Client: How does an antibody grip a surface where exposed tyrosines and small hydrophobic side chains sit among lysines and glutamates? My target is an ASCH domain-containing protein from Bacillota.

Target sequence: MIIIKVNEVPNSKESLKARVRRAWRMNVDRLYNQEELAAVYRGEILEVYKIISYKKDEQRPDRVAFELEEISSQLKGKKIIYKTANPATILDVTDLVFV

Starting antibody Fv: VH: EVQLVQSGAEVKKPGESLKISCKGSGYPFAQYYVGWVRQMPGKGLEWMGMIHPEFDIIRYSPSFQGQVTISADKSITTAYLQWSSLKASDTAMYYCARPPGGLRKGDVVPWGQGTLVTVSS VL: DIVMTQTPLSSPVTLGQPASISCRSSQSIVDTNGNNYLSWLQQRPGQPPRLLIYKASNRASGVPDRFSGSGAGTDFTLKISRVEAEDVGVYYCMQDLNGTYTFGGGTKVEIK

Consultant: It has to cover the nonpolar patches while leaving charged groups either paired or in water. All structures and binding effects here are computed estimates, with no experimental test behind them. Numbering runs sequentially along each chain.

Client: Take heavy-chain F55W with light-chain G99F first.

Consultant: Heavy-chain Phe55 nestles against target Val28, Tyr54, Lys55 and Lys56, while light-chain Gly99 grazes target Tyr32 and Asn33. Predicted affinity is much lower, so the start remains the running best. No reliable pose emerges. Crowding is plausible, but neither swap can be singled out.

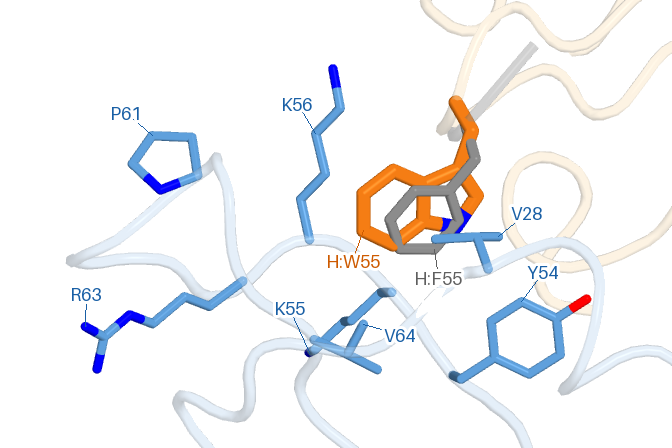
Heavy-chain F55W, with the old side chain gray, the new one orange, and target residues including Val28, Tyr54, Lys55 and Lys56 blue. Each close-up shows one of several predicted models, with close polar atoms joined by dashes; the discussion ignores those that don't recur across predictions.

Client: What about heavy-chain E54D with light-chain Y37R?

Consultant: Heavy-chain Glu54 touches target Lys55 and hydrogen-bonds to the Lys56 backbone. Light-chain Tyr37 hydrogen-bonds to target Glu35 and the Asn33 backbone. The pair gives higher predicted affinity and is carried forward. Asp54 keeps the same contacts, while Arg37 forms a salt bridge with Glu35. That charge pairing may help, though this round cannot separate the swaps.

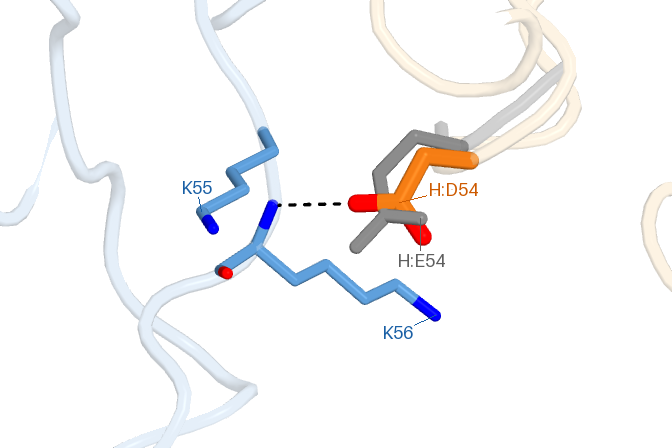
Heavy-chain E54D beside target Lys55 and Lys56.

Client: And light-chain G99D?

Consultant: That glycine only brushes target Tyr32 and Asn33. Predicted affinity is about the same, so glycine stays. Aspartate hardly reaches Tyr32, and nearby gains and losses of contact may cancel.

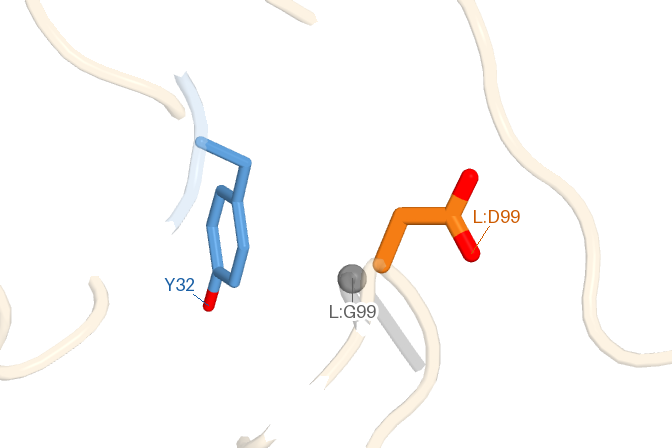
Light-chain G99D near target Tyr32.

Client: How does heavy-chain Q31Y fare?

Consultant: Gln31 hydrogen-bonds to target Ser53 and rests against Lys55. With tyrosine, predicted affinity is higher, making this the running best. The Ser53 contact goes and the Lys55 contact stays. Perhaps a ring covers the lysine's hydrocarbon stem more effectively.

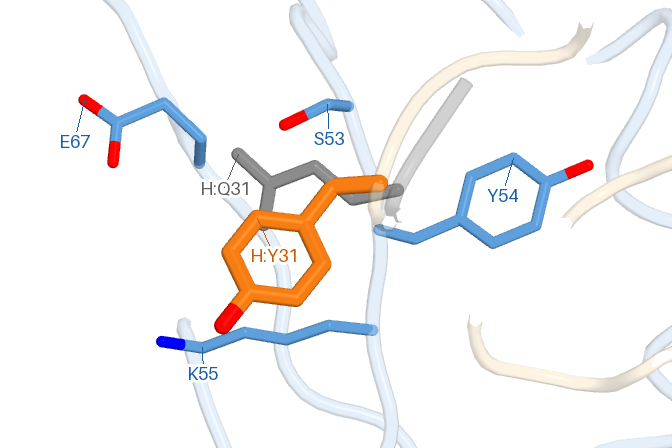
Heavy-chain Q31Y with target Ser53, Tyr54, Lys55 and Glu67.

Client: Suppose we combine heavy-chain I57L and light-chain Y101F.

Consultant: Heavy-chain Ile57 touches target Val28, and light-chain Tyr101 both touches and hydrogen-bonds to target Tyr32. Predicted affinity comes out higher, and both swaps are kept. Each new residue keeps its partner, though phenylalanine cannot make the hydrogen bond. Heavy-chain Pro99 and light-chain Asp96 also settle against target Tyr32, so a snugger fit may be responsible.

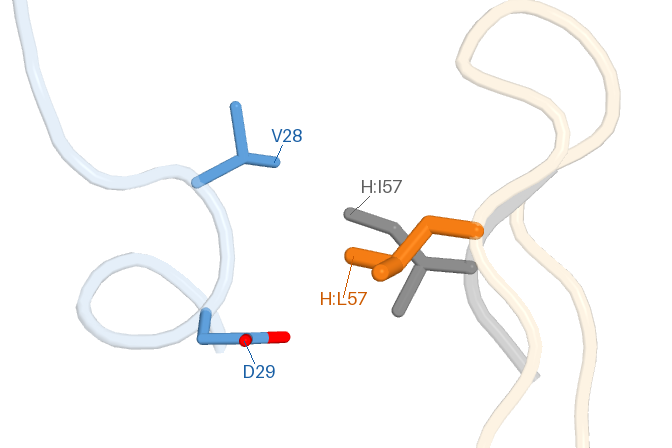
Heavy-chain I57L beside target Val28 and Asp29.

Client: What does heavy-chain D56S do?

Consultant: Asp56 has no lasting contact with the target. Predicted affinity is essentially unchanged, and the swap is dropped. Serine finds no partner either, which probably explains the indifference.

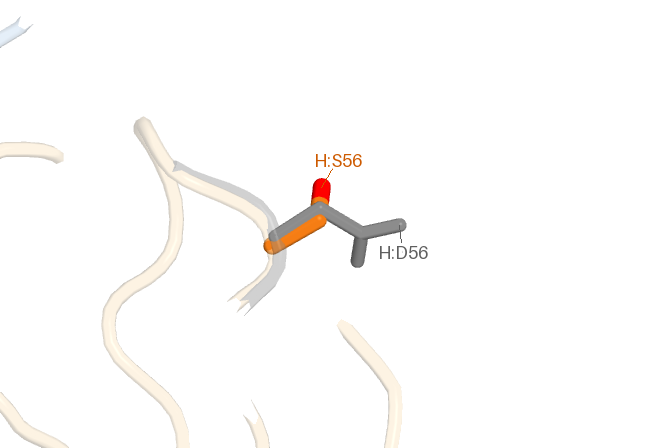
Heavy-chain D56S, with no target residue close enough to draw.

Client: Consider heavy-chain F55K with heavy-chain R104F.

Consultant: Phe55 now lies against target Val28, Tyr54, Lys55, Lys56 and Val64, and Arg104 against target Ile52. This round has far lower predicted affinity, so neither is adopted. The new lysine retains only Val28, and Phe104 scarcely meets Ile52. Lost packing and a positive charge near the target's lysines are likely costs, but either swap could contribute.

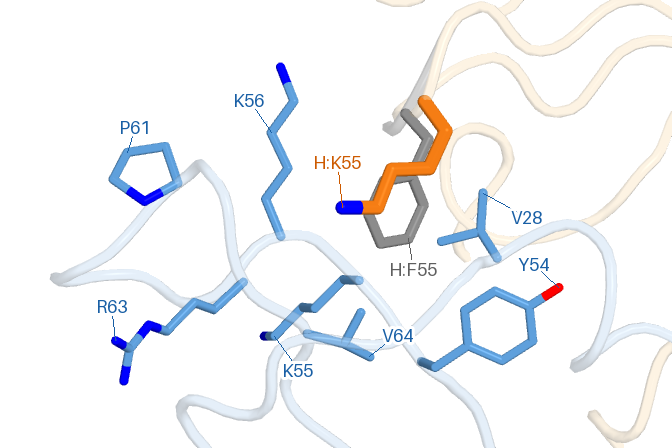
Heavy-chain F55K among target residues including Val28, Tyr54, Lys55, Lys56 and Val64.

Client: And heavy-chain F55V with light-chain R37H?

Consultant: Phe55 covers that same patch, while Arg37 touches target Asn33 and pairs with Glu35. Predicted affinity is lower, and the running best stands. Valine no longer reaches target Lys56 or Val64, and histidine, shorter than arginine and mostly neutral, loses the salt bridge. Both losses may matter.

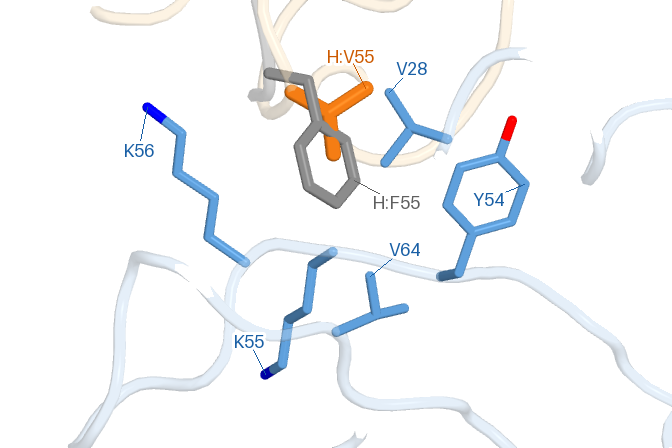
Heavy-chain F55V with target Val28, Tyr54, Lys55, Lys56 and Val64.

Client: What happens with heavy-chain Y31R plus light-chain N33A?

Consultant: Heavy-chain Tyr31 leans on target Lys55, and light-chain Asn33 hydrogen-bonds to the backbone of target Met1 and Asn33. Much lower predicted affinity rules the pair out. Arg31 gains a salt bridge to target Glu67 but sits near the like-charged Lys55, while alanine gives up the backbone bonds. Repulsion, lost anchoring or both could outweigh the new bridge.

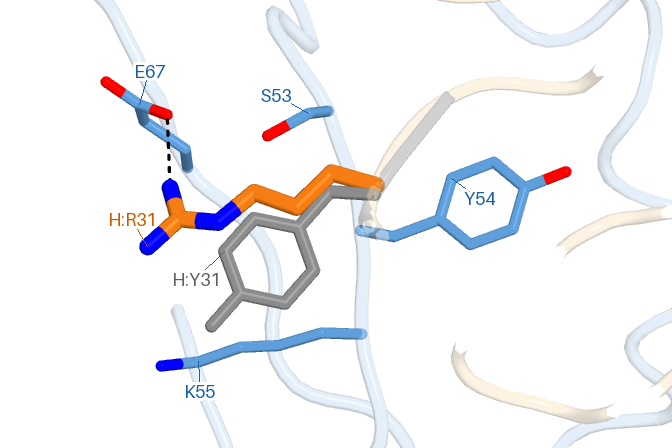
Heavy-chain Y31R with target Ser53, Tyr54, Lys55 and Glu67.

Client: How about heavy-chain Y33S?

Consultant: Its ring rests on target Tyr32. Predicted affinity holds roughly level, and tyrosine is retained. Serine makes no steady contact, which suggests that this ring contributes little overall.

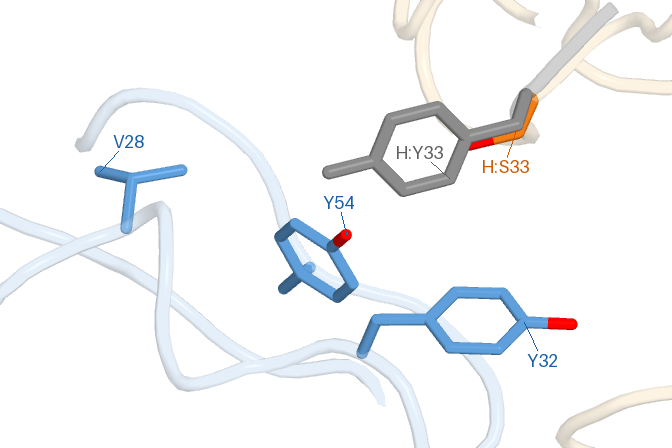
Heavy-chain Y33S near target Val28, Tyr32 and Tyr54.

Client: What if light-chain F101Y puts the hydroxyl back?

Consultant: Phe101 sits against target Tyr32. There is no clear shift in predicted affinity, so phenylalanine stays. The hydrogen bond returns without evident benefit, hinting that heavy-chain I57L mattered more in their shared round.

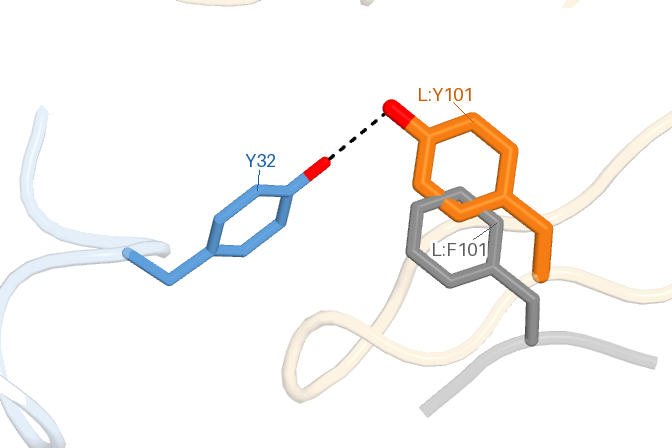
Light-chain F101Y beside target Tyr32.

Client: And heavy-chain G101T?

Consultant: Gly101, in the third heavy-chain binding loop, only skims target Tyr32 and Glu35. Predicted affinity is higher with threonine, which joins the running best. It presses against Tyr32, plausibly filling space that glycine leaves empty. Heavy-chain Arg104 also regains a salt bridge with target Glu67, so the whole loop may sit better.

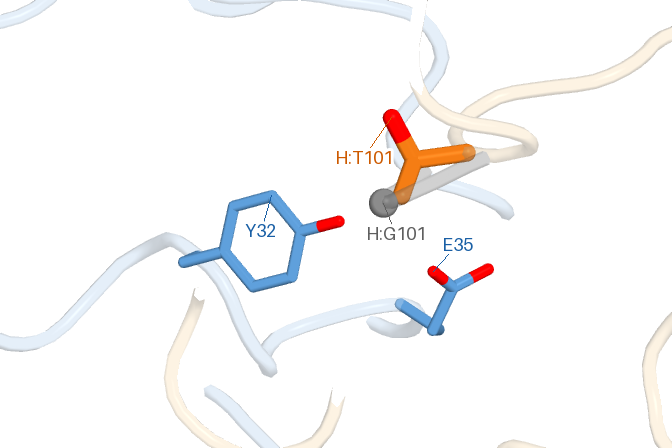
Heavy-chain G101T near target Tyr32 and Glu35, with the old binder laid onto the new pose.

Client: Where does light-chain F101L leave us?

Consultant: By now Phe101 makes only glancing contact with target Tyr32. Predicted affinity barely moves, and leucine is not adopted. Its contact is just as faint, so a ring seems optional here.

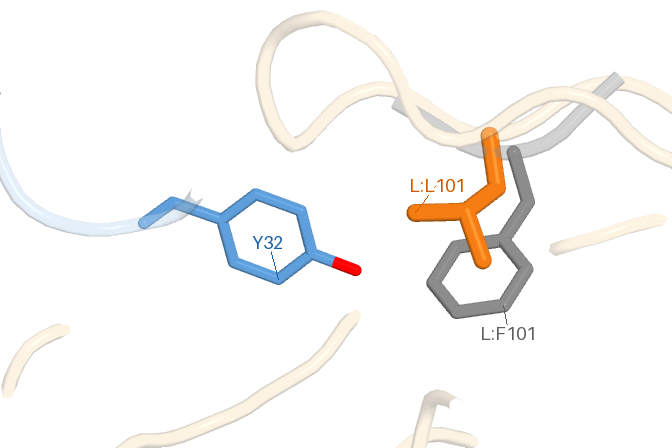
Light-chain F101L near target Tyr32.

Client: What of heavy-chain Y32H?

Consultant: This tyrosine lies against target Ser53. The two versions have similar predicted affinity, so tyrosine remains. Histidine touches target Ile52 as well as Ser53, but packing lost elsewhere may offset that.

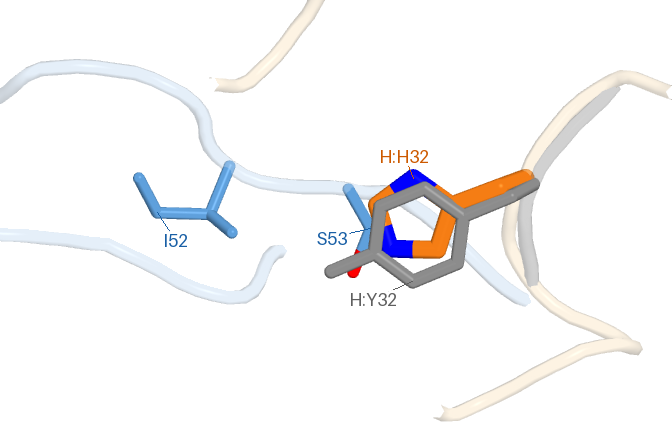
Heavy-chain Y32H beside target Ile52 and Ser53.

Client: How does heavy-chain D54F compare?

Consultant: Asp54 touches target Lys56 and hydrogen-bonds to its backbone. Predicted affinity is far lower, so aspartate stays. Phenylalanine contacts target Lys55 and Lys56 but offers neither the hydrogen bond nor a negative charge. Packing apparently cannot replace those, which both glutamate and aspartate supply.

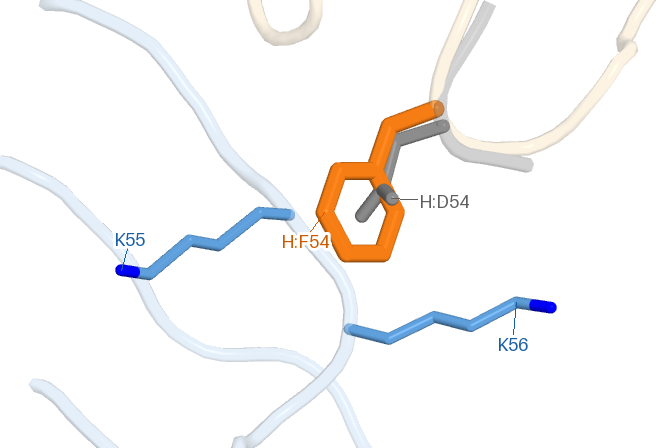
Heavy-chain D54F beside target Lys55 and Lys56.

Client: And light-chain T32N?

Consultant: Thr32 hydrogen-bonds to target Gln34, touches Asp92 and pairs backbone to backbone with Val93. Predicted affinity is much the same, leaving threonine in place. Asparagine keeps those contacts and adds a bond to the target's Leu91 backbone, which may merely repay the cost of shedding water.

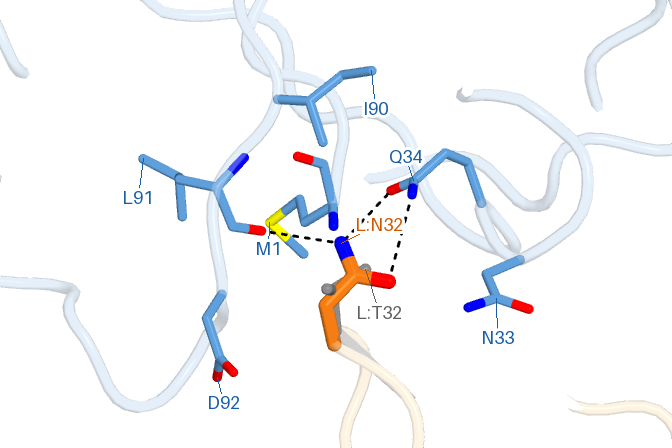
Light-chain T32N with target residues including Gln34, Leu91 and Asp92.

Client: Which design ranks highest overall?

Consultant: The one carrying heavy-chain Q31Y, E54D, I57L and G101T with light-chain Y37R and Y101F. Its modeled interface is confident, and its predicted affinity is much higher than the start's.

Final sequence: VH: EVQLVQSGAEVKKPGESLKISCKGSGYPFAYYYVGWVRQMPGKGLEWMGMIHPDFDLIRYSPSFQGQVTISADKSITTAYLQWSSLKASDTAMYYCARPPTGLRKGDVVPWGQGTLVTVSS VL: DIVMTQTPLSSPVTLGQPASISCRSSQSIVDTNGNNRLSWLQQRPGQPPRLLIYKASNRASGVPDRFSGSGAGTDFTLKISRVEAEDVGVYYCMQDLNGTFTFGGGTKVEIK

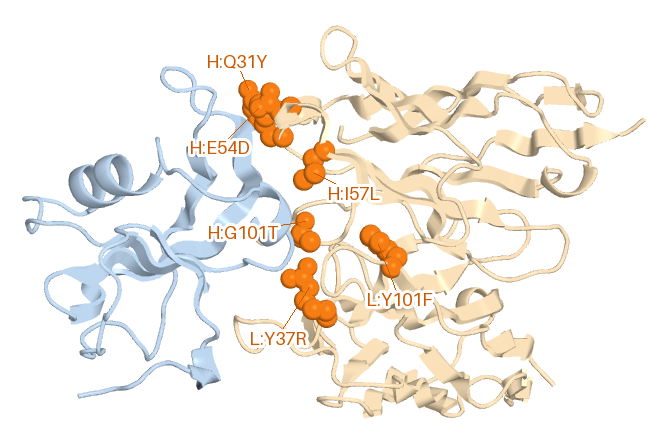
The whole final complex, with the target pale blue, the binder pale orange and side chains that differ from the start as orange spheres.

Client: So what does this target want from a binder?

Consultant: Along the target's Tyr54 to Lys56 strand, the predictions favor an acidic hydrogen-bond acceptor at heavy-chain 54, phenylalanine at 55 and tyrosine at 31. They also favor heavy-chain Leu57 against target Val28 and heavy-chain Thr101 against target Tyr32. The target's glutamates pair with light-chain Arg37 and heavy-chain Arg104, while light-chain Asn33 holds exposed backbone. Of these, only heavy-chain 31, 54 and 101 are supported by single swaps, and the rest are inferred from pairs.

Heavy-chain 32, 33 and 56 and light-chain 32 and 101 appear tolerant, and an extra hydrogen bond does not guarantee higher predicted affinity. The predictions argue against a hydrophobic ring at heavy-chain 54 and, more tentatively, against resizing heavy-chain Phe55, stripping the light-chain polar anchors or placing positive charge beside the target's lysines.